# Side-chain substitutions in a minibinder against a rubrerythrin diiron-binding domain-containing protein

Target sequence: MPYGQAKEILNYASEFHKKAGEFYQRVADKEQSARVKLLLDYMVRHEKHLERTLNEYDKNVSSKALDAWYQYAKENQTFAALDSIKYSDNMSVNDIMKIGTTIDNCLITSYKGIVETAATPEIREIFENLLAMEEQQKHVKARAALGINDM

Starting minibinder, 72 residues: MISKEELERLFRARERALEEFKEETKRSIEKLKRMGFPSKILEEQYEEDLEFYEELLDEILREIVEKIRERR

Predicted structure:
């Protein structure tokens, strides 16, 4: 079974958000409506904030937990999901939100697996917090993008 | 021509949506702060979320008003 350190997952998660922001930027560079460009520009900035958040989070996590070795699920896939997502000119808001859900679920699924198999309370707490953060940010993005229907 | 009553309803809907978004987003950010995530970055995110949502609501409002005026 592969083993990793908790700090390596934080680094992967931060890099994943960086790559997600770059993906949204590439979609924004296509021909898109003004409303879709506004949403995509927001998604880019939001991913940059998440990247920065994770880079700073390790300062609040105990060094013992960060250095702990853990056994994690074999689905430690990296960035292949981002590379496989198709996009085009003239996408709808709903198209962007569906892509966003796919992207967000990559890390959410990983974190859930780690929480279920965590060997120590320290590892479980870290990934429970990361899971909670990703799920809350997913909800905030959806509220911001789809709250249009509130009018 | 859009009626005064319909325009007032749209403005009230905008204000309600914005206040609800502020409350939900603030609760979310405070929860993340209690989990140890960095407060300064979370506050920056809150301000950008709010600016985006308000800008989006205003764009929608302009589209609704414009569509009504085109129908006459």
């Amino acid at each position: 079974m592969p083993y990793g350190q908790a700090k390596e997952i934080l680094n992967y998660a931060s890099e994943f958000h960086k790559k997600a922001g770059e993906f949204y930027q590439r979609v924004a560079d296509k021909e898109q409506s003004a409303r879709v460009k506004l949403l995509l520009d927001y998604m880019v900035r939001h991913e940059k904030h998440l990247e920065r958040t994770l880079n700073e989070y390790d300062k609040n996590v105990s060094s013992k937990a960060l250095d702990a070795w853990y056994q994690y699920a074999k689905e430690n896939q990296t960035f292949a999901a981002l590379d496989s997502i198709k996009y085009s000119d003239n996408m709808s808001v709903n198209d962007i939100m569906k892509i966003g859900t796919t992207i967000d679920n990559c890390l959410i699924t990983s974190y859930k697996g780690i929480v279920e198999t965590a060997a120590t309370p320290e590892i479980r707490e870290i990934f429970e917090n990361l899971l909670a953060m990703e799920e809350q940010q997913k909800h905030v993005k959806a509220r911001a993008a789809l709250g249009i229907n509130d009018m | 021509m859009i009626s005064k009553e319909e325009l007032e309803r749209l403005f009230r809907a905008r204000e309600r949506a914005l206040e609800e978004f502020k409350e939900e987003t603030k609760r979310s950010i405070e929860k993340l702060k209690r989990m140890g995530f960095p407060s300064k970055i979370l506050e920056e995110q809150y301000e950008e979320d709010l600016e985006f949502y308000e800008e989006l609501l205003d764009e929608i409002l302009r589209e609704i008003v414009e569509k009504i005026r085109e129908r006459r």

The target was a bacterial rubrerythrin diiron-binding domain-containing protein, or possibly one domain of it. All structures and binding effects described here were computed, not measured.

The binder laid two helices and their connecting loop across a largely helical site. At one end, binder Phe37 sat among target Thr53, Tyr57, Asn129, Leu130 and Met133. Further along, binder Phe52 met target Leu38, Leu39, Tyr42 and Ala144, and binder Ile60 reached target Ile148 and Met151. Binder Glu24, Glu44, Glu48 and Glu63 formed salt bridges with target Arg143, Arg52, Arg45 and Arg35, respectively.

Each variant was made from and compared with the current lead, initially the starting design.

## E24D, K31Y and I60Y

E24D with K31Y and I60Y is worth a look, because it impaired predicted binding. Binder Asp24 kept the salt bridge to target Arg143, and both tyrosines added contacts, with Tyr60 hydrogen bonding to the target backbone at Ile148 and Met151. Elsewhere, binder Glu48 lost its bridge to target Arg45, and binder Asp49 its hydrogen bond to target Tyr42. Local gains may have cost fit in the middle of the interface.

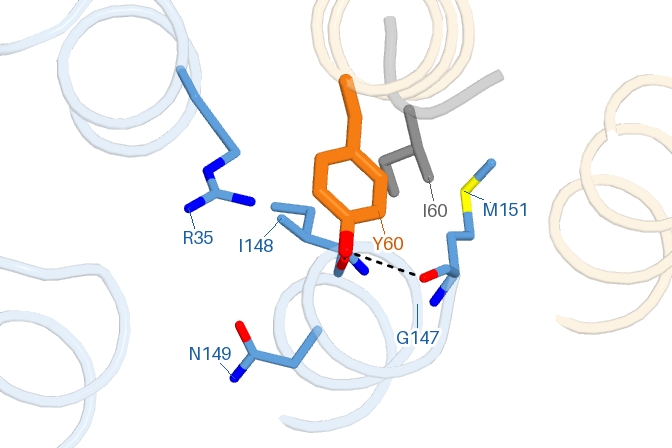
I60Y beside target Arg35, Ile148 and Met151, with the old side chain gray, the new one orange and target residues blue. These views use one predicted model apiece and draw its polar contacts as dashes; only those that persist from model to model count as bonds in the text.

## F37Q, I60L and L61E

The change was F37Q, I60L and L61E, and the binder's predicted hold became far looser. The variant could not be placed reliably on the target, so its contacts are unknown. Polar side chains replaced the loop's Phe37 ring and binder Leu61, which had rested on target Met151. Lost hydrophobic packing is a plausible cause.

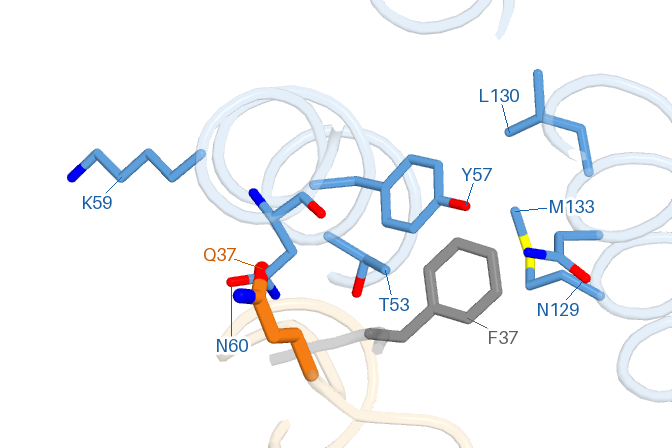
F37Q laid onto the earlier design's pose, near target Thr53, Tyr57, Leu130 and Met133.

## L56S, L57W and I60L

L56S, L57W and I60L left the modelled complex about as stable, and were not kept. In the binder's second helix, Ser56 hydrogen bonded to the backbone of target Ala144, while Leu60 stayed on target Met151. Binder Trp57 lost leucine's contact with that methionine and found no steady replacement, suggesting that this contact was dispensable.

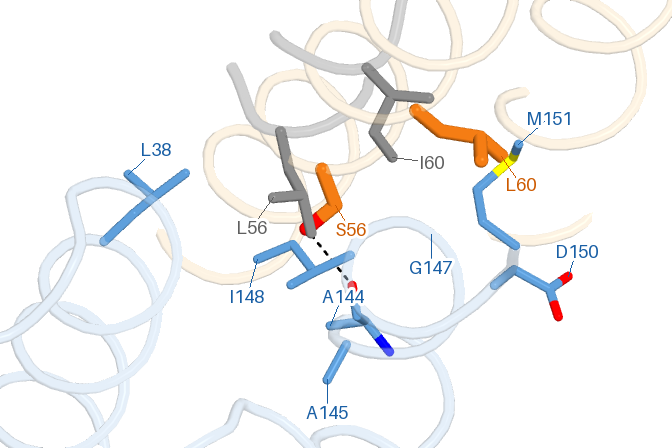
L56S and I60L near target Ala144, Gly147, Ile148 and Met151.

## A17N, E48Y and D49F

The A17N, E48Y, D49F variant was predicted to bind far less avidly than the current lead. Binder Asn17 gained a hydrogen bond to the backbone of target Gly147. The new rings, however, offered only packing where the acids had made a salt bridge to target Arg45 and hydrogen bonds to target His49 and Tyr42. Paired aromatics may suit this polar stretch poorly.

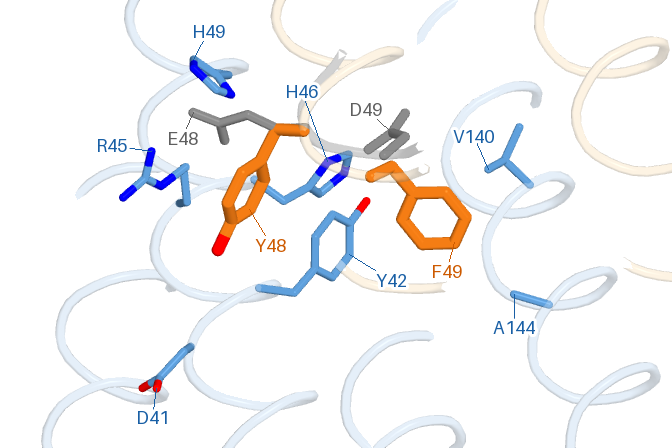
E48Y and D49F near target Tyr42, Arg45, His49 and Ala144.

## E44R, Y53L and L57F

E44R with Y53L and L57F deserves attention, because it greatly impaired predicted binding. Reversing the charge at binder position 44 removed the salt bridge to target Arg52, and binder Leu53 lacked tyrosine's hydrogen bond to target Asp150. Binder Glu24 also lost its bridge to target Arg143. Broader packing by binder Phe57 apparently could not compensate.

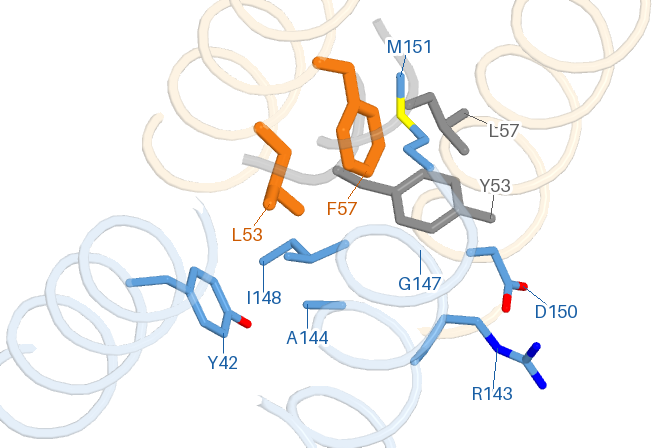
Y53L and L57F near target Tyr42, Ala144, Ile148, Asp150 and Met151.

## E48G, L57K and E63G

With E48G, L57K and E63G, the predicted hold was neither tighter nor looser, and the current lead stayed. The glycines gave up salt bridges to target Arg45 and Arg35, and binder Lys57 left target Met151. Those interactions may have contributed little, as is common for salt bridges competing with water.

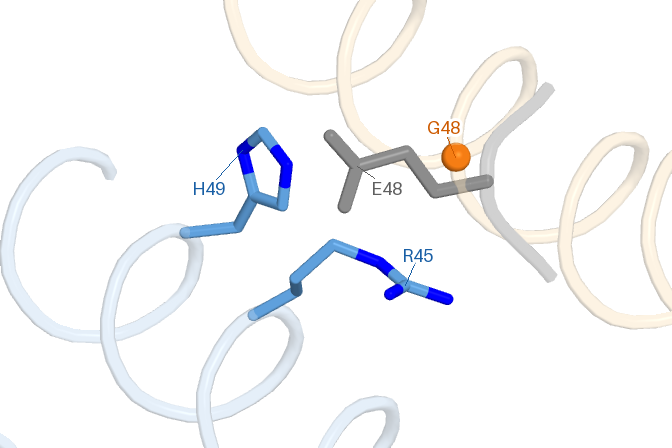
E48G opposite target Arg45 and His49.

## L32V, M35K and E63A

L32V, M35K and E63A left the computed stability essentially unchanged, and were not carried forward. Binder Val32 still touched target Met133 and Gln136, and binder Lys35 lay against target Asn129 and Ala132. As Ala63 gave up the bridge to target Arg35, binder Glu59 took it over, which may have cushioned the loss.

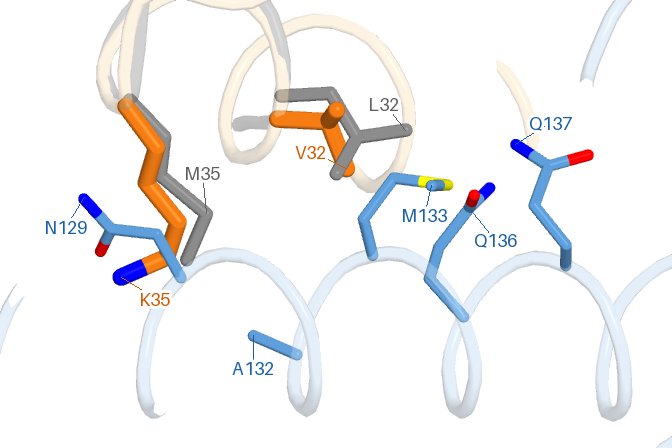
M35K and L32V near target Asn129, Ala132, Met133 and Gln136.

## L10V, F21Y and Q45M

The L10V, F21Y, Q45M variant was expected to bind less avidly than the current lead. Binder Met45 could not reproduce glutamine's hydrogen bond to target Gln137. Binder Tyr21 bonded to target Tyr42, but binder Asp49 stopped doing so, and binder Phe52 came off target Leu38 and Leu39. These rearrangements probably mattered more than binder position 10, which had only grazed the target.

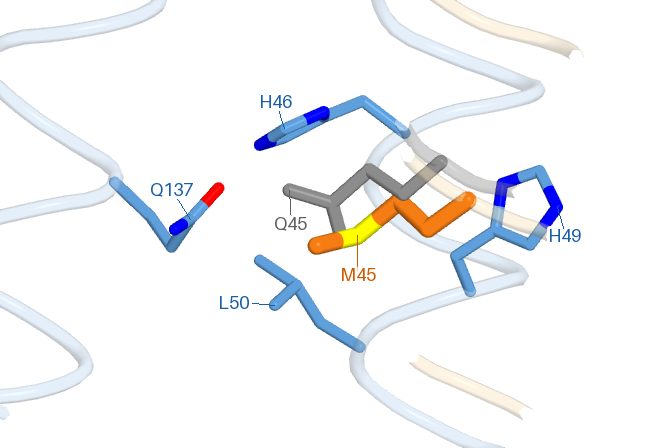
Q45M near target His46, His49 and Gln137.

## A17K, F21L and E59Q

A17K with F21L and E59Q is worth a look, because it improved predicted binding. Binder Lys17 reached target Leu146, whereas alanine had hardly touched the target. Binder Leu21 lay against target Arg143 and Leu146, and binder Gln59 gained contact with target Arg35. Added packing on both helices may have outweighed some lost hydrogen bonds, though no substitution can be credited alone. This variant became the current lead.

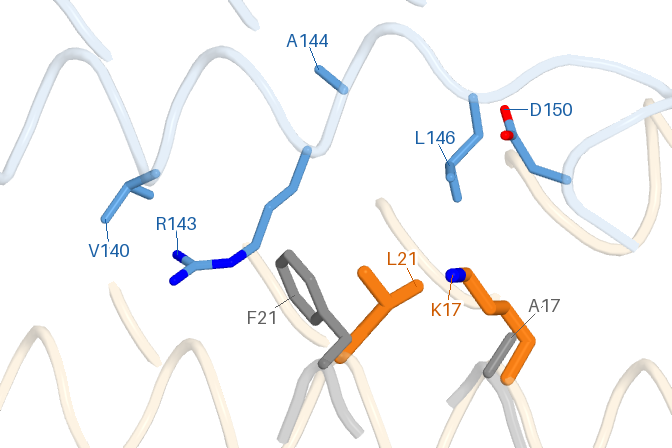
F21L and A17K near target Arg143, Ala144, Leu146 and Asp150.

## L32V, L42F and I60R

The change was L32V, L42F and I60R, and the predicted hold became far looser. Binder Ile60 had nestled among target Arg35, Leu146, Gly147, Ile148 and Met151; arginine kept only Ile148 and Met151, bringing charge to a largely nonpolar patch. Binder Phe42 pressed onto target Met133 and Gln137, from which binder Val32 largely withdrew. Since L32V had been tolerated earlier, its partners or the combination are likelier causes.

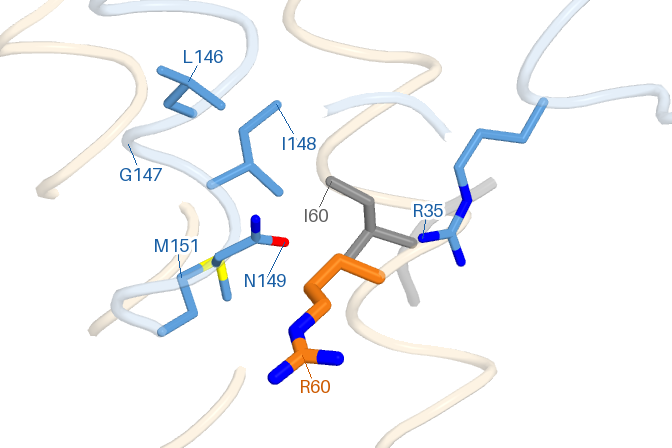
I60R near target Arg35, Leu146, Ile148 and Met151.

## S28Q, K31G and E63K

S28Q, K31G and E63K strongly destabilized the modelled complex. Binder Gln28 stayed on target Gln136 but lost serine's hydrogen bond to target Arg143. Binder Lys63 replaced an acid paired with target Arg35. Merely removing that acid had been tolerated, so charge reversal may have cost more. Glycine could also have weakened the binder's first helix.

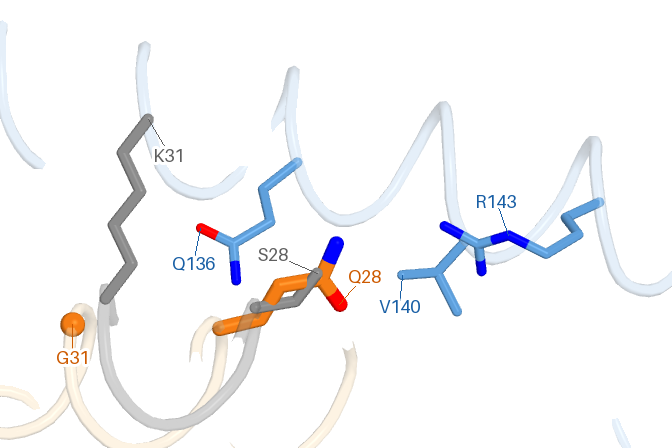
S28Q and K31G near target Gln136, Val140 and Arg143.

## L21K, S28E and L57F

The L21K, S28E, L57F variant was predicted to bind about as well as the current lead, which was retained. Binder Lys21 put a positive charge beside target Arg143, where leucine had packed, while binder Glu28 formed a salt bridge with that arginine. Repulsion and attraction may have cancelled. Binder Phe57 settled on target Met151.

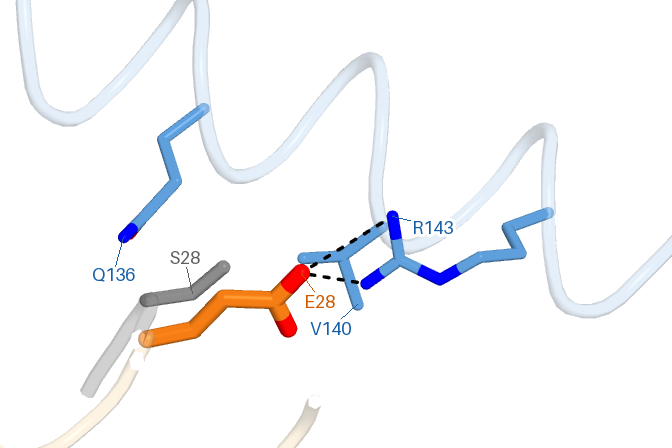
S28E near target Gln136, Val140 and Arg143.

## L32F, E48D and E55I

L32F with E48D and E55I deserves attention, because it greatly impaired predicted binding. Binder Phe32 exchanged contact with target Gln137 for target Ala132, which binder Met35 vacated. The shorter binder Asp48 kept the hydrogen bond to target His49 but not the bridge to Arg45, and binder Ile55 remained on target Leu38. Crowding by the ring is possible, but the contacts do not explain so large a loss.

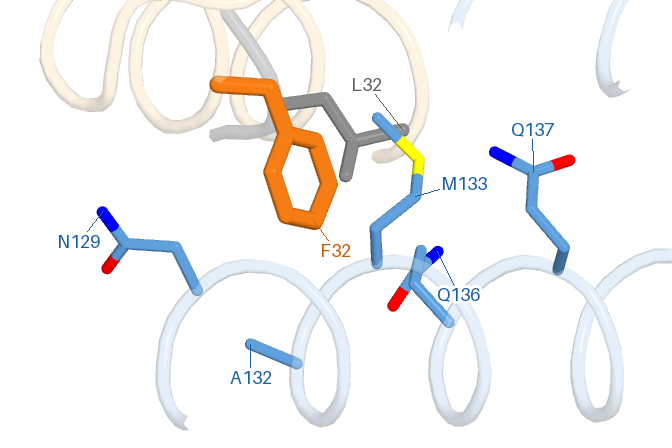
L32F near target Ala132, Met133, Gln136 and Gln137.

## T25V, E55I and L56Y

With T25V, E55I and L56Y, the computed hold was neither tighter nor looser, and nothing was carried forward. Binder Val25 only brushed the target, and binder Ile55 again kept target Leu38. Binder Tyr56 retained target Arg35 while trading target Ala144 and Leu146 for Leu39, apparently an even exchange.

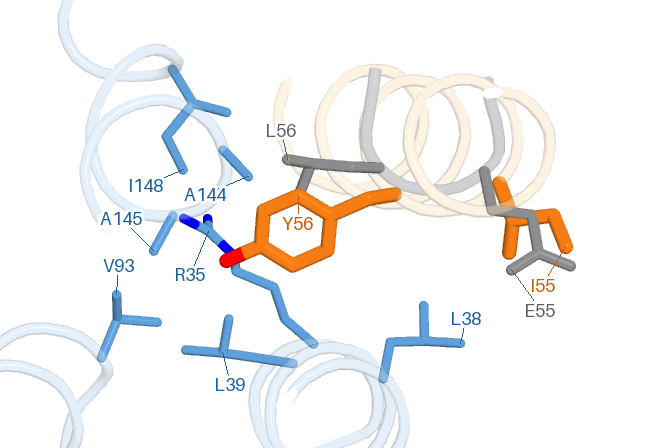
L56Y and E55I near target Arg35, Leu38, Leu39 and Ala144.

## T25Y, I41Q and K67I

T25Y, I41Q and K67I greatly destabilized the predicted complex. Binder Gln41 hydrogen bonded to target Arg52 but lost isoleucine's packing against target Glu56, and binder Glu44 lost its bridge to Arg52. Glutamine may have competed for the arginine. Meanwhile, binder Tyr25 reached target Val140, and binder position 67 lost touch with target Ile148.

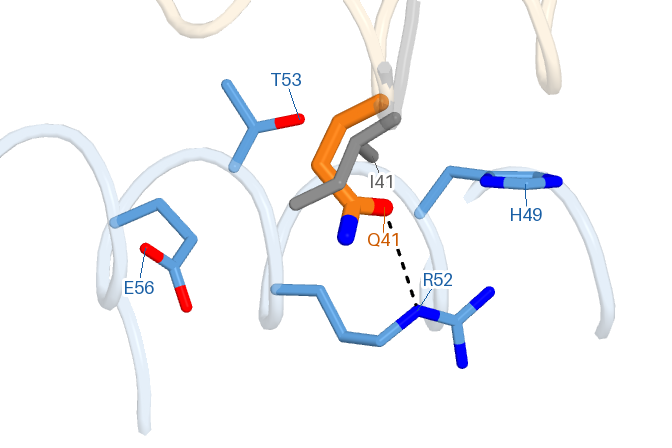
I41Q near target His49, Arg52, Thr53 and Glu56.

## F52Y, Y53D and K67R

The F52Y, Y53D, K67R variant was expected to bind less avidly than the current lead. Binder Tyr52 preserved the ring's packing and added a hydrogen bond to the backbone of target Ala144. However, binder Asp53 lost tyrosine's contact with target Arg143, and binder Arg67 and Ile60 no longer met target Ile148. The lost packing may have outweighed the new bond.

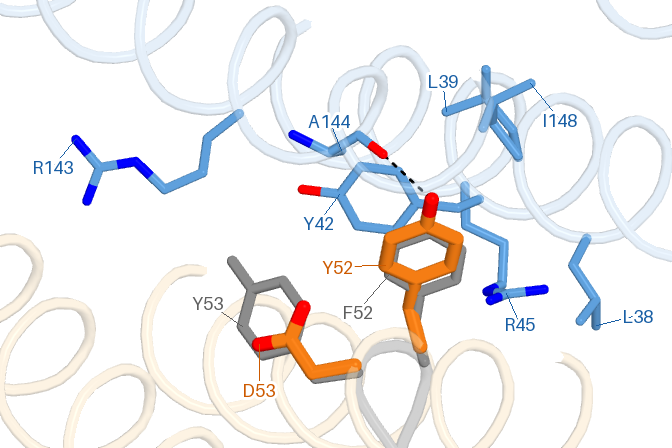
F52Y and Y53D near target Leu38, Tyr42, Arg143 and Ala144.

## L10I, E24I and M35P

L10I with E24I and M35P is worth a look, because it impaired predicted binding. Binder Ile24 still touched target Arg143 but could not form a salt bridge. Binder Pro35 gave up most of methionine's packing against target Asn129 and Ala132, and may have distorted the end of the first helix. Binder Ile10 made no lasting target contact.

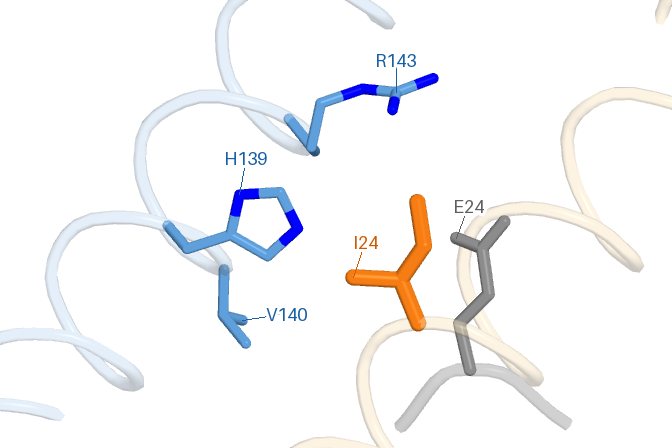
E24I near target His139, Val140 and Arg143.

## P38N, E48D and L56F

The change was P38N, E48D and L56F, and the predicted hold became tighter. Binder Phe56 lay against target Arg35, Ala145 and Ile148, where leucine had met Arg35, Ala144 and Leu146. Binder Asn38 kept target Glu56 but not Thr53, and binder Asp48 again bonded to target His49 without bridging to Arg45. The ring may have filled its patch better, although its effect was not isolated. This variant became the current lead.

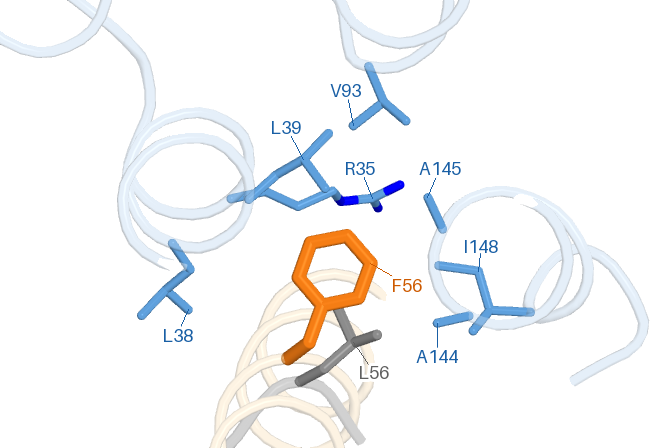
L56F near target Arg35, Ala144, Ala145 and Ile148.

## K17R, Y53F and E63Q

K17R, Y53F and E63Q destabilized the modelled complex. In the current lead, binder Lys17 had formed a salt bridge with target Asp150; arginine instead bonded to the backbone of target Gly147 and packed nearby. Binder Gln63 reduced the bridge with target Arg35 to a hydrogen bond, while binder Phe53 stayed on target Ala144. Because Glu63 had been dispensable before, losing the Asp150 pairing, or both together, is a likelier explanation.

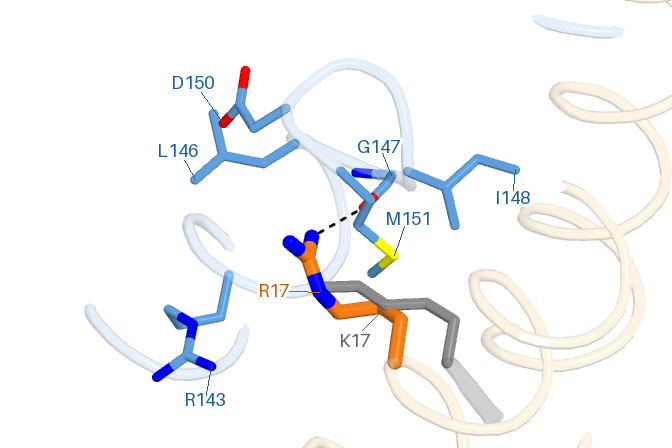
K17R near target Gly147, Ile148, Asp150 and Met151.

## The final design

The best design carried A17K, F21L and E59Q together with P38N, E48D and L56F. It was predicted to bind far better than the starting design, with a confidently modelled interface.

Final sequence: MISKEELERLFRARERKLEELKEETKRSIEKLKRMGFNSKILEEQYEDDLEFYEEFLDQILREIVEKIRERR

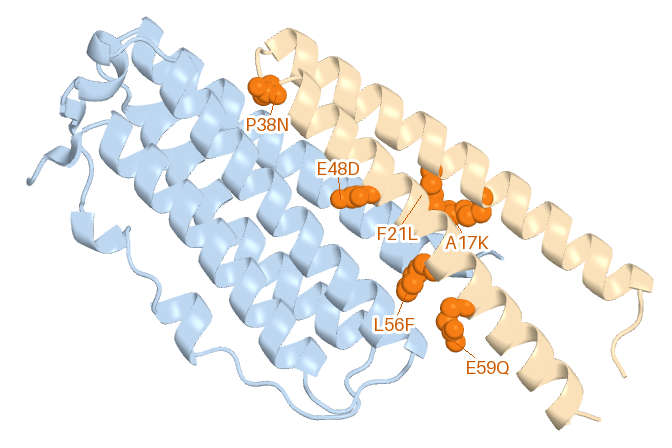
The whole final complex, with the target pale blue, the binder pale orange and side chains that differ from the start as orange spheres.

## What this target wants from a binder

Substitutions always came in groups, so preferences at single positions remain inferences.

The predictions favored hydrophobic packing at both ends of the site. At one end, binder Phe37 sat against target Tyr57, Leu130 and Met133, flanked by binder Leu32 and Ile41. Toward the other, binder Phe52, Phe56 and Ile60 covered target Arg35, Leu38, Leu39, Tyr42 and Ile148. Binder Leu21 and Tyr53 met target Ala144, and every variant that replaced Tyr53 fared worse.

They also favored selected polar pairings: binder Glu24 with target Arg143, binder Glu44 with target Arg52, binder Lys17 with target Asp150, and binder Gln45 with target Gln137. The salt bridges from binder positions 48 and 63 appeared more expendable, and position 57 accepted varied side chains.

The predictions disfavored variants with polar replacements at binder positions 37 or 41, charge at 60 or 61, charge reversal at 44 or 63, paired aromatics at 48 and 49, or glycine or proline late in the first helix. An added hydrogen bond was no guarantee of better predicted binding, particularly when established packing or salt bridges were lost alongside it.